# Reshaping a nanobody for a Roadblock/LAMTOR2 domain

A phenylalanine on one helix of the target, a Roadblock/LAMTOR2 domain-containing protein, offers an aromatic surface to the binder, a 121-residue nanobody. Charged residues and the edge of a strand lie nearby. The structures and binding outcomes here all come from computational prediction, not measurement.

Target sequence: MEYERTNILDRIFSMSSAVRYAAIYRNGELTSRQRDNVGGASSSESDKYEELFVNPALLTLIRQRGNLDCGGAHSLVVRYGNFYQLVVDLPGGHVSVCFELGSNPLDYADAVRAIFDED

Starting nanobody: QVQLQESGGGVVGPGGSLRLACAFSGRTSDILIAAWFRQTPGEERDFVAAILWSDGGTSYGDFVEGRFTITRDNAKNTVNLQMNFLKPEDTADYYCAAFVKLGEERSRWYWGQGTQVTVSS

Predicted starting complex, target first:
């Protein structure tokens, strides 16, 4: 399980050099990685708080809305001042990927989710 | 490994107060976040409160509405939840949890066994 998530993070970082951070939060376990030497980096502790509390709450809201008549929830994109964050809904949790501002995170949303469809 | 033991649950009338405690033992140096969750039968666990190990920053679930306070006592290696103005809706099993660093990239929650809080009219 540890090696499986490490392999998934490797694949995410290989998608684009614009990937600066990725995290898999499922079933109470967080596996995360930040690329070395990123500018304007958030702290590791605040990143963990975001994955444990912020992103699950946001996904709960969009899932509830999407289930009414929008075909459920797939993902969301947050533009922070220093980077984009893509958050993709998964059974039992989510995956998040932060991108440099020069890229479009929506180009990767389906590819990121497809990694976990191979379960 | 870290072990967690809750205490302080019980029965109280509406508007009353209780103080829950969570004692940590084992490898406590890798704790990143301590938290309280609660659960009623057949439902998912609800976030109640959290405290960051590094700077003591706190956060609370929306339903808390200023009624609960999480604090850390480093000397006793405990985290406490002061619960005031209790309502029947606060009746639940309350779980202490620690989010613990396991390696460079991996962290996970460890859970206590829970302590029952009952608010009865």
């Amino acid at each position: 399980m540890e090696y499986e998530r490490t392999n998934i993070l490797d694949r995410i970082f290989s998608m684009s050099s614009a990937v600066r951070y990725a995290a898999i939060y499922r079933n109470g376990e967080l596996t995360s990685r930040q690329r070395d030497n990123v500018g304007g980096a958030s702290s590791s502790e605040s990143d963990k708080y975001e994955e444990l509390f912020v992103n699950p709450a946001l996904l709960t809201l969009i899932r509830q809305r999407g289930n009414l008549d929008c075909g459920g929830a797939h993902s969301l994109v947050v533009r922070y001042g220093n980077f984009y964050q893509l958050v993709v809904d998964l059974p039992g949790g989510h995956v998040s990927v932060c991108f440099e501002l020069g890229s479009n995170p929506l180009d990767y949303a389906d590819a990121v989710r497809a990694i976990f469809d191979e379960d | 490994q870290v072990q967690l033991q809750e205490s302080g649950g019980g029965v109280v009338g509406p508007g009353g107060s209780l103080r829950l405690a969570c004692a940590f033992s084992g490898r406590t140096s890798d704790i990143l976040i301590a938290a309280w969750f609660r659960q009623t039968p057949g439902e998912e666990r609800d976030f109640v409160a959290a405290i960051l190990w590094s700077d003591g920053g706190t956060s609370y679930g929306d339903f808390v509405e200023g009624r609960f306070t999480i604090t850390r006592d480093n000397a006793k290696n405990t985290v406490n939840l002061q619960m005031n103005f209790l309502k029947p809706e606060d009746t639940a099993d309350y779980y202490c949890a620690a989010f613990v660093k396991l390696g460079e990239e991996r962290s996970r929650w460890y859970w206590g066994q829970g302590t029952q809080v009952t608010v009865s009219s």

Numbering is sequential along each chain, with no antibody scheme. Every change is made to the nanobody and judged against the current lead, initially the starting design.

## Trial 1

Would serine in place of Asp55 make a better or worse binder?

Result: Better; predicted binding improves. Asp55, in CDR2, has no steady contact, whereas serine hydrogen-bonds to target Glu45 through both side chain and backbone. The backbones of binder Trp53 and Ser54 also engage Glu45, though Ser54 loses its earlier bond. Removing a negative charge probably lets the loop settle beside this glutamate. The variant becomes the current lead.

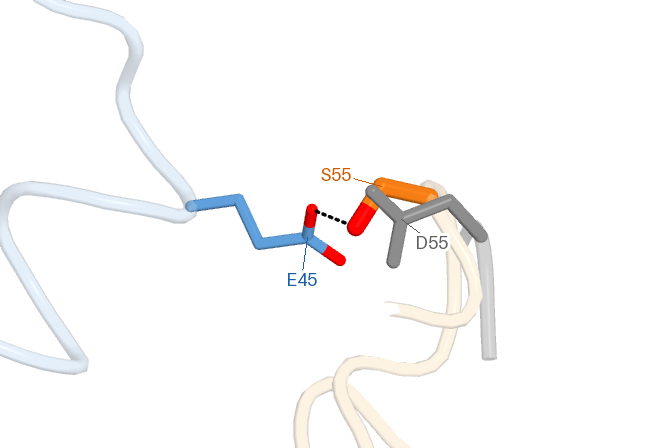
Serine in place of Asp55 near Glu45, with the old side chain gray, the new one orange and the target blue. Only one of the repeated predictions is pictured each time, with dashes for its possible hydrogen bonds; the description keeps to bonds found in a majority of the models.

## Trial 2

Does binding survive glycine in place of Ala35, glutamate in place of Leu52 and threonine in place of Ser107?

Result: No, it is predicted to weaken sharply. In the current lead, Ala35 has no steady contact, Leu52 rests against target Glu45 and Tyr49, and Ser107 pairs backbones with target Leu30. The variant cannot be placed reliably, and this trial cannot separate the three effects.

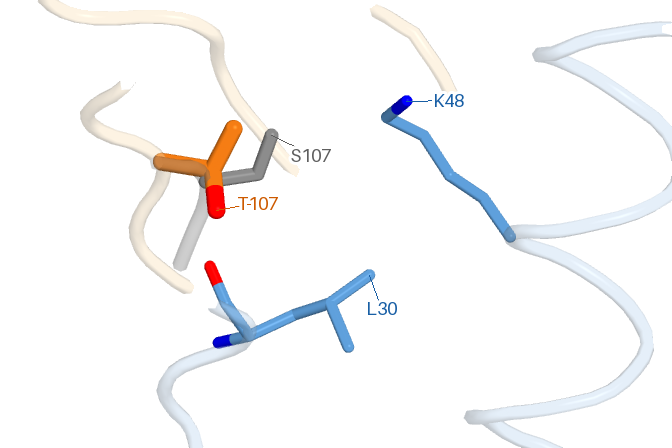
Threonine in place of Ser107, overlaid on the earlier design's pose, near target Leu30 and Lys48.

## Trial 3

Do threonine in place of Leu52 and glycine in place of Ser54 improve, impair or maintain binding?

Result: They likely maintain it, by prediction. Threonine loses leucine's contact with target Tyr49 but adds a hydrogen bond to target Glu45, which glycine only grazes. Binder Trp53 and Ser59 also lose hydrogen bonds. The new bond may offset these losses, and the current lead stays.

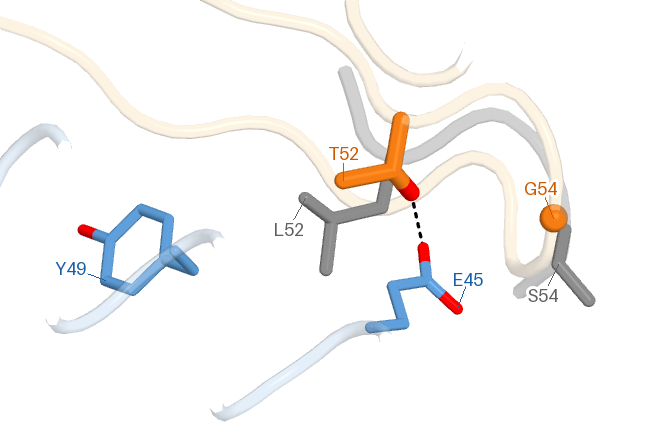
Threonine in place of Leu52 and glycine in place of Ser54, near target Glu45 and Tyr49.

## Trial 4

Do alanine in place of Ile33 and asparagine in place of Arg108 bring stronger binding?

Result: No, modelled binding is much weaker. In CDR1, alanine loses isoleucine's packing against target Lys48 and Phe53. In CDR3, asparagine still touches target Glu29, but neighboring Trp109 loses its backbone bond to target Gly28. Either change could be responsible.

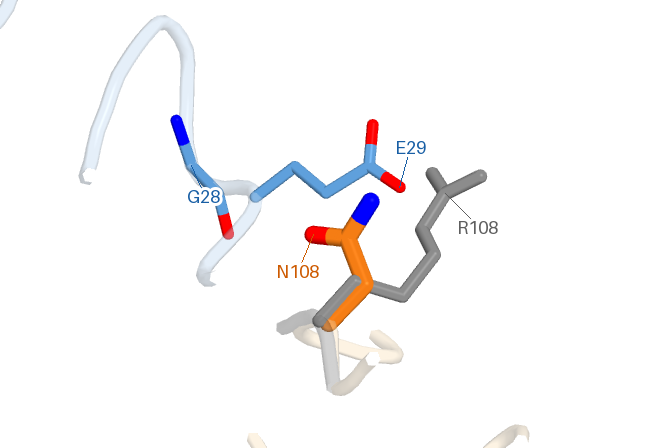
Asparagine in place of Arg108, near target Gly28 and Glu29.

## Trial 5

Is threonine in place of Ser107, on its own, better or worse?

Result: Far worse in the prediction. Serine's backbone pairs with target Leu30, while the threonine variant has no dependable pose. The extra methyl group may crowd this strand pairing. This change alone could account for the loss in trial 2.

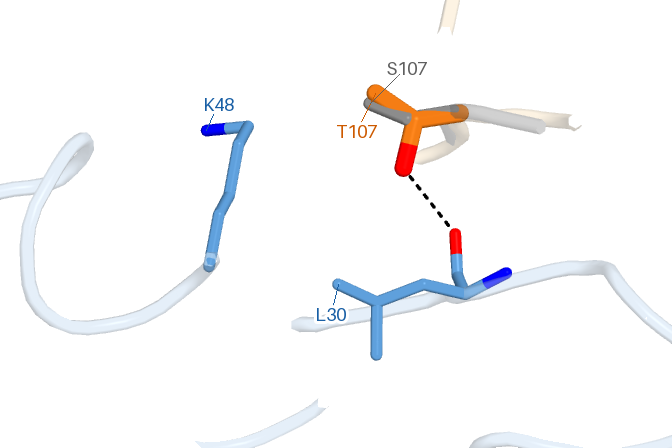
Threonine in place of Ser107, near target Leu30 and Lys48.

## Trial 6

Does binding hold up with serine in place of Gly57 and valine in place of Arg106?

Result: Yes, and it is predicted to improve. Position 57 has no steady contact either way. Valine gives up arginine's salt bridges to target Glu2 and Glu29 and packs against Glu29, while binder Arg108 now forms a salt bridge there. Valine's preference for strands may help, though neither change is tested alone. Both enter the current lead.

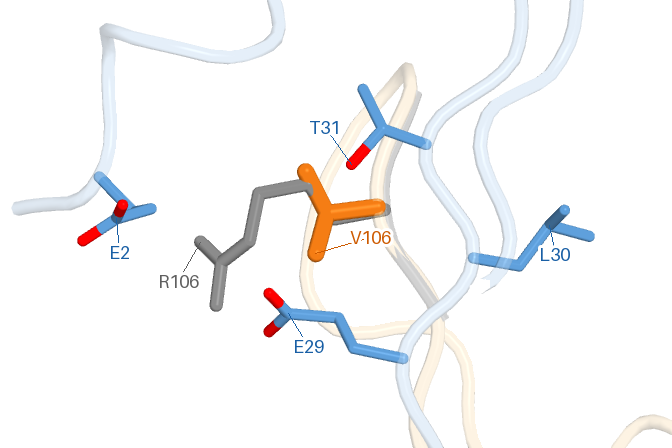
Valine in place of Arg106, near target Glu2, Glu29, Leu30 and Thr31.

## Trial 7

Do lysine in place of Leu52 and threonine in place of Arg108 raise, lower or preserve affinity?

Result: They lower predicted affinity greatly. Lysine loses leucine's packing on target Glu45 and Tyr49, and binder residues 53 to 55 lose their backbone bonds to Glu45. Threonine hydrogen-bonds to the backbone of target Gly28 but cannot keep the Glu29 salt bridge. Both losses may matter.

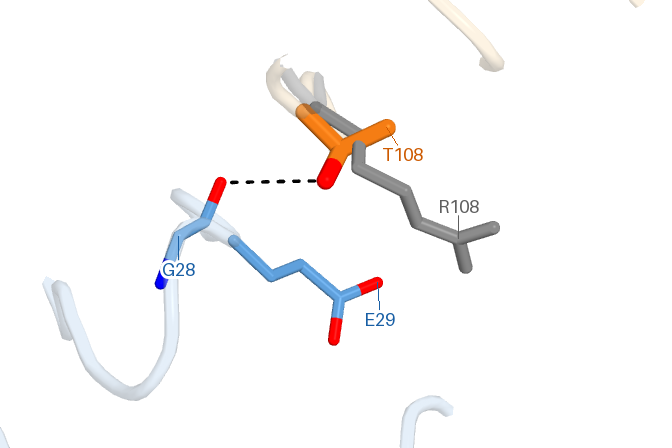
Threonine in place of Arg108, near target Gly28 and Glu29.

## Trial 8

Is binding stronger with phenylalanine in place of Ser54, leucine in place of Phe99 and aspartate in place of Glu105?

Result: No, computed binding falls steeply. In the current lead, Ser54 bonds to target Glu45, Phe99 lies against target Leu30 and Leu52, and Glu105 pairs backbones with target Ser32 and forms a salt bridge with Arg33. No reliable pose emerges to show which change hurts.

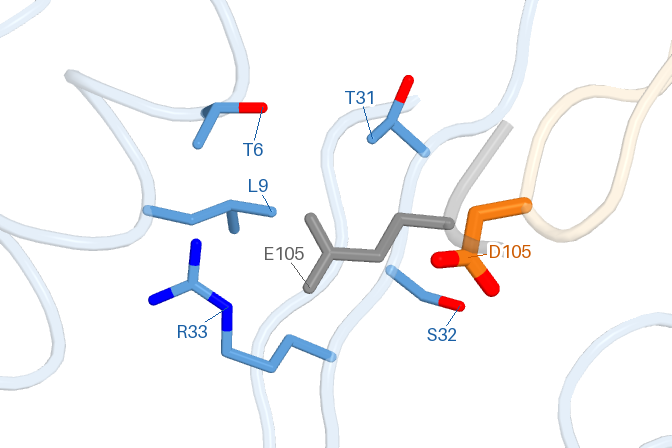
Aspartate in place of Glu105, near target Thr6, Leu9, Thr31, Ser32 and Arg33.

## Trial 9

Is a variant with arginine in place of Leu52 and leucine in place of Trp109 better or worse?

Result: Much worse; expected binding drops. Leucine keeps the backbone bond to target Gly28 but loses tryptophan's hydrogen bond to Tyr25 and its packing on Tyr25 and Phe53. Arginine touches target Glu45 without forming a salt bridge, and CDR2's backbone bonds there disappear. New packing by binder Ile33 and Ala35 apparently cannot compensate.

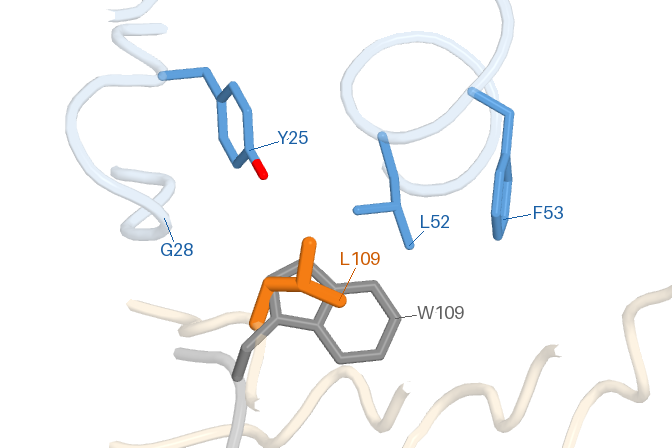
Leucine in place of Trp109, near target Tyr25, Gly28, Leu52 and Phe53.

## Trial 10

Does binding come through tryptophan in place of Phe99 intact?

Result: No, the predicted loss is large. Phenylalanine nestles against target Leu30 and Leu52, but with tryptophan the complex is no longer placed with confidence. The larger ring probably does not fit this hydrophobic space.

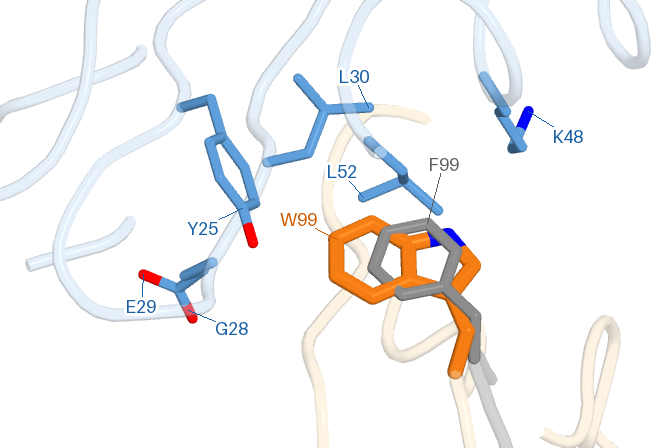
Tryptophan in place of Phe99, near target Tyr25, Gly28, Glu29, Leu30, Lys48 and Leu52.

## Trial 11

Does leucine in place of Ile33 improve, impair or maintain binding?

Result: Predicted binding stays about level. Isoleucine touches target Lys48, while leucine reaches target Leu52 and Phe53 instead. One hydrophobic contact seems to substitute for another. The current lead keeps isoleucine.

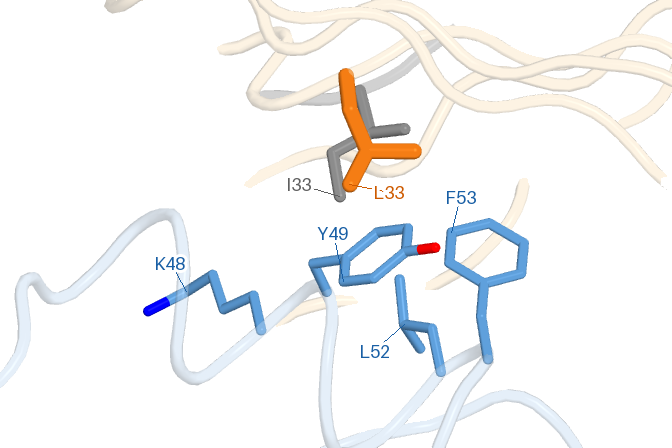
Leucine in place of Ile33, near target Lys48, Tyr49, Leu52 and Phe53.

## Trial 12

Do phenylalanine in place of Ala50 and lysine in place of Arg108 strengthen binding?

Result: No, it weakens greatly in the model. Phenylalanine keeps alanine's contact with target Phe53 and adds Tyr49, but binder Leu52 loses Tyr49 and binder residues 53 and 54 lose backbone bonds to Glu45. Lysine, though positive, drops the salt bridge to target Glu29. Crowding in CDR2, the missing bridge or both may be the cause.

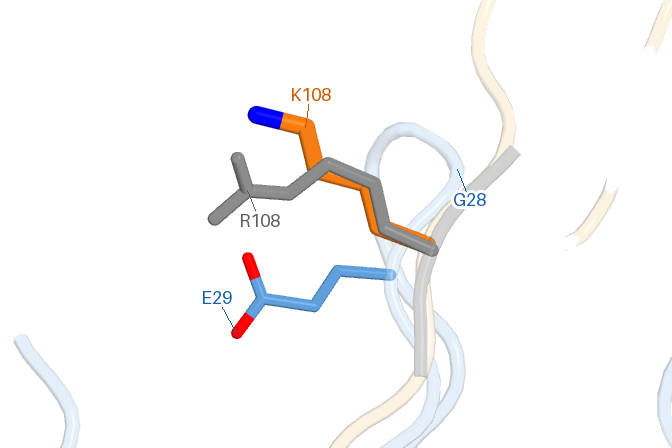
Lysine in place of Arg108, near target Gly28 and Glu29.

## Trial 13

Would histidine in place of Val106 and asparagine in place of Arg108 make a better or worse binder?

Result: Far worse, as predicted binding drops. Both original residues engage target Glu29, valine by packing and arginine by charge. The variant's pose is too uncertain to explain the loss.

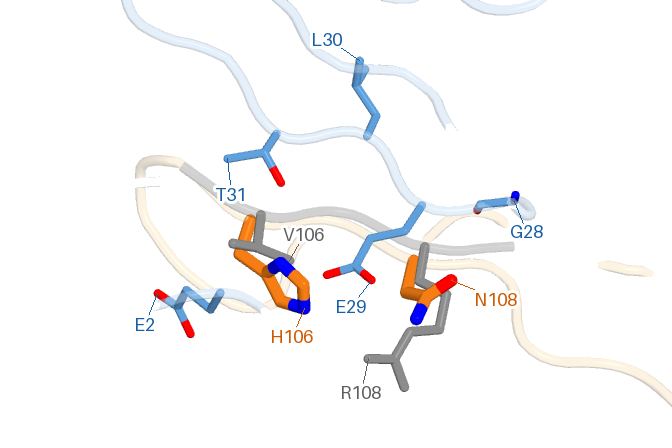
Histidine in place of Val106 and asparagine in place of Arg108, near target Glu2, Gly28, Glu29, Leu30 and Thr31.

## Trial 14

Does binding withstand leucine in place of Ser55?

Result: No, it is expected to weaken severely. Both of serine's hydrogen bonds to target Glu45 give way to simple packing. A greasy side chain is probably a poor partner for this carboxylate.

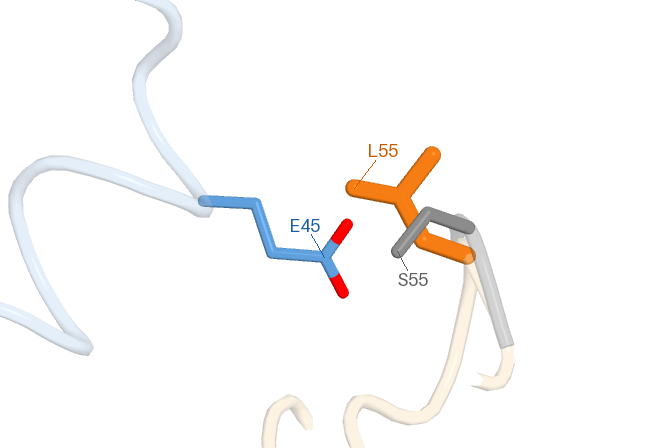
Leucine in place of Ser55, near target Glu45.

## Trial 15

Do aspartate in place of Leu32, phenylalanine in place of Leu52 and phenylalanine in place of Trp53 improve, impair or maintain binding?

Result: They are predicted to improve it. Aspartate turns packing against target Lys48 into a salt bridge. Binder Phe52 keeps target Glu45 and Tyr49 and also reaches target Phe53, while the binder's own Phe53 has no steady contact. CDR2's backbone bonds to Glu45 vanish, as does the Ser59 bond to Tyr49, but the Ser54 side chain bonds to Glu45 again. Charge pairing and aromatic packing plausibly outweigh the losses, although no change is isolated. All three join the current lead.

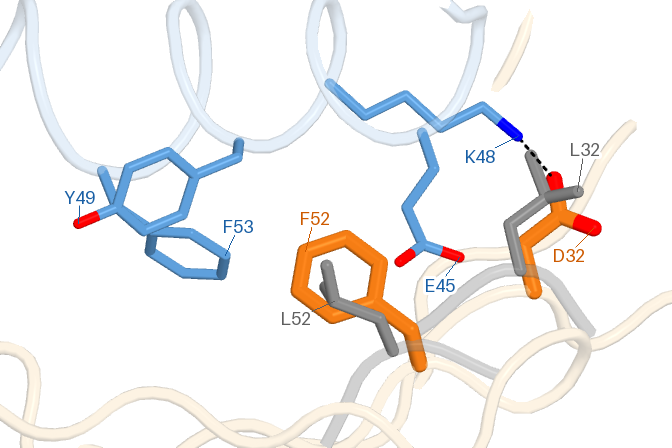
Phenylalanine in place of Leu52 and aspartate in place of Leu32, near target Glu45, Lys48, Tyr49 and Phe53.

## Trial 16

Does tyrosine in place of Ser55 bring stronger binding?

Result: No, predicted binding weakens. Tyrosine leans on target Glu45 but loses serine's hydrogen bond, suggesting that a hydroxyl helps here only when held close to the backbone.

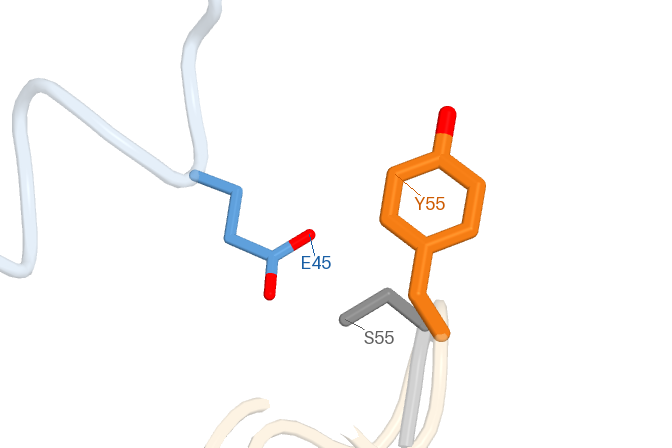
Tyrosine in place of Ser55, near target Glu45.

## What this target wants

The best design carries the changes from trials 1, 6 and 15. Its interface is modelled confidently, and it is predicted to bind far better than the starting nanobody.

Final sequence: QVQLQESGGGVVGPGGSLRLACAFSGRTSDIDIAAWFRQTPGEERDFVAAIFFSSGSTSYGDFVEGRFTITRDNAKNTVNLQMNFLKPEDTADYYCAAFVKLGEEVSRWYWGQGTQVTVSS

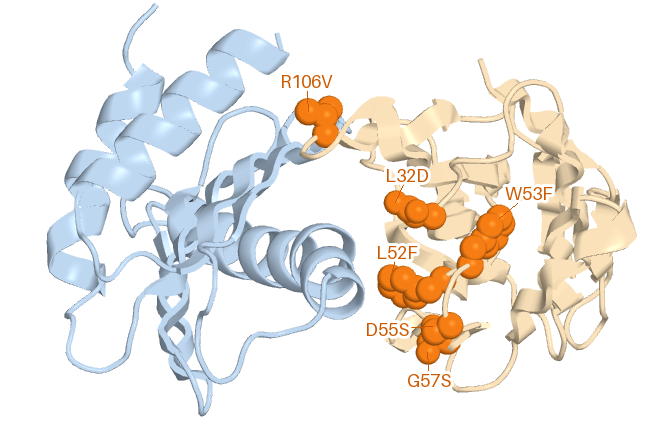
The whole final complex, with the target pale blue, the binder pale orange and side chains that differ from the start as orange spheres.

The predictions favor a CDR3 that pairs backbones with target Gly28, Leu30 and Ser32, keeping a small serine at binder position 107. Binder Phe99 and Trp109 cover the hydrophobic patch formed by target Tyr25, Leu30, Leu52 and Phe53, and binder Phe47, Ala50 and Phe52 also meet Phe53. Binder position 33 accepts isoleucine or leucine.

Around that patch, the favored design matches charges: binder Asp32 with target Lys48, Glu105 with Arg33, and Arg108 with Glu29, beside a packing Val106. Target Glu45 is best served by small hydrogen-bond donors, especially serine at binder position 55.

The predictions argue against threonine at 107, tryptophan at 99, and acidic or bulky residues at 55. Charged residues at 52 and replacements of Arg108 or Trp109 also fare poorly, but only alongside other changes, so those warnings are less certain.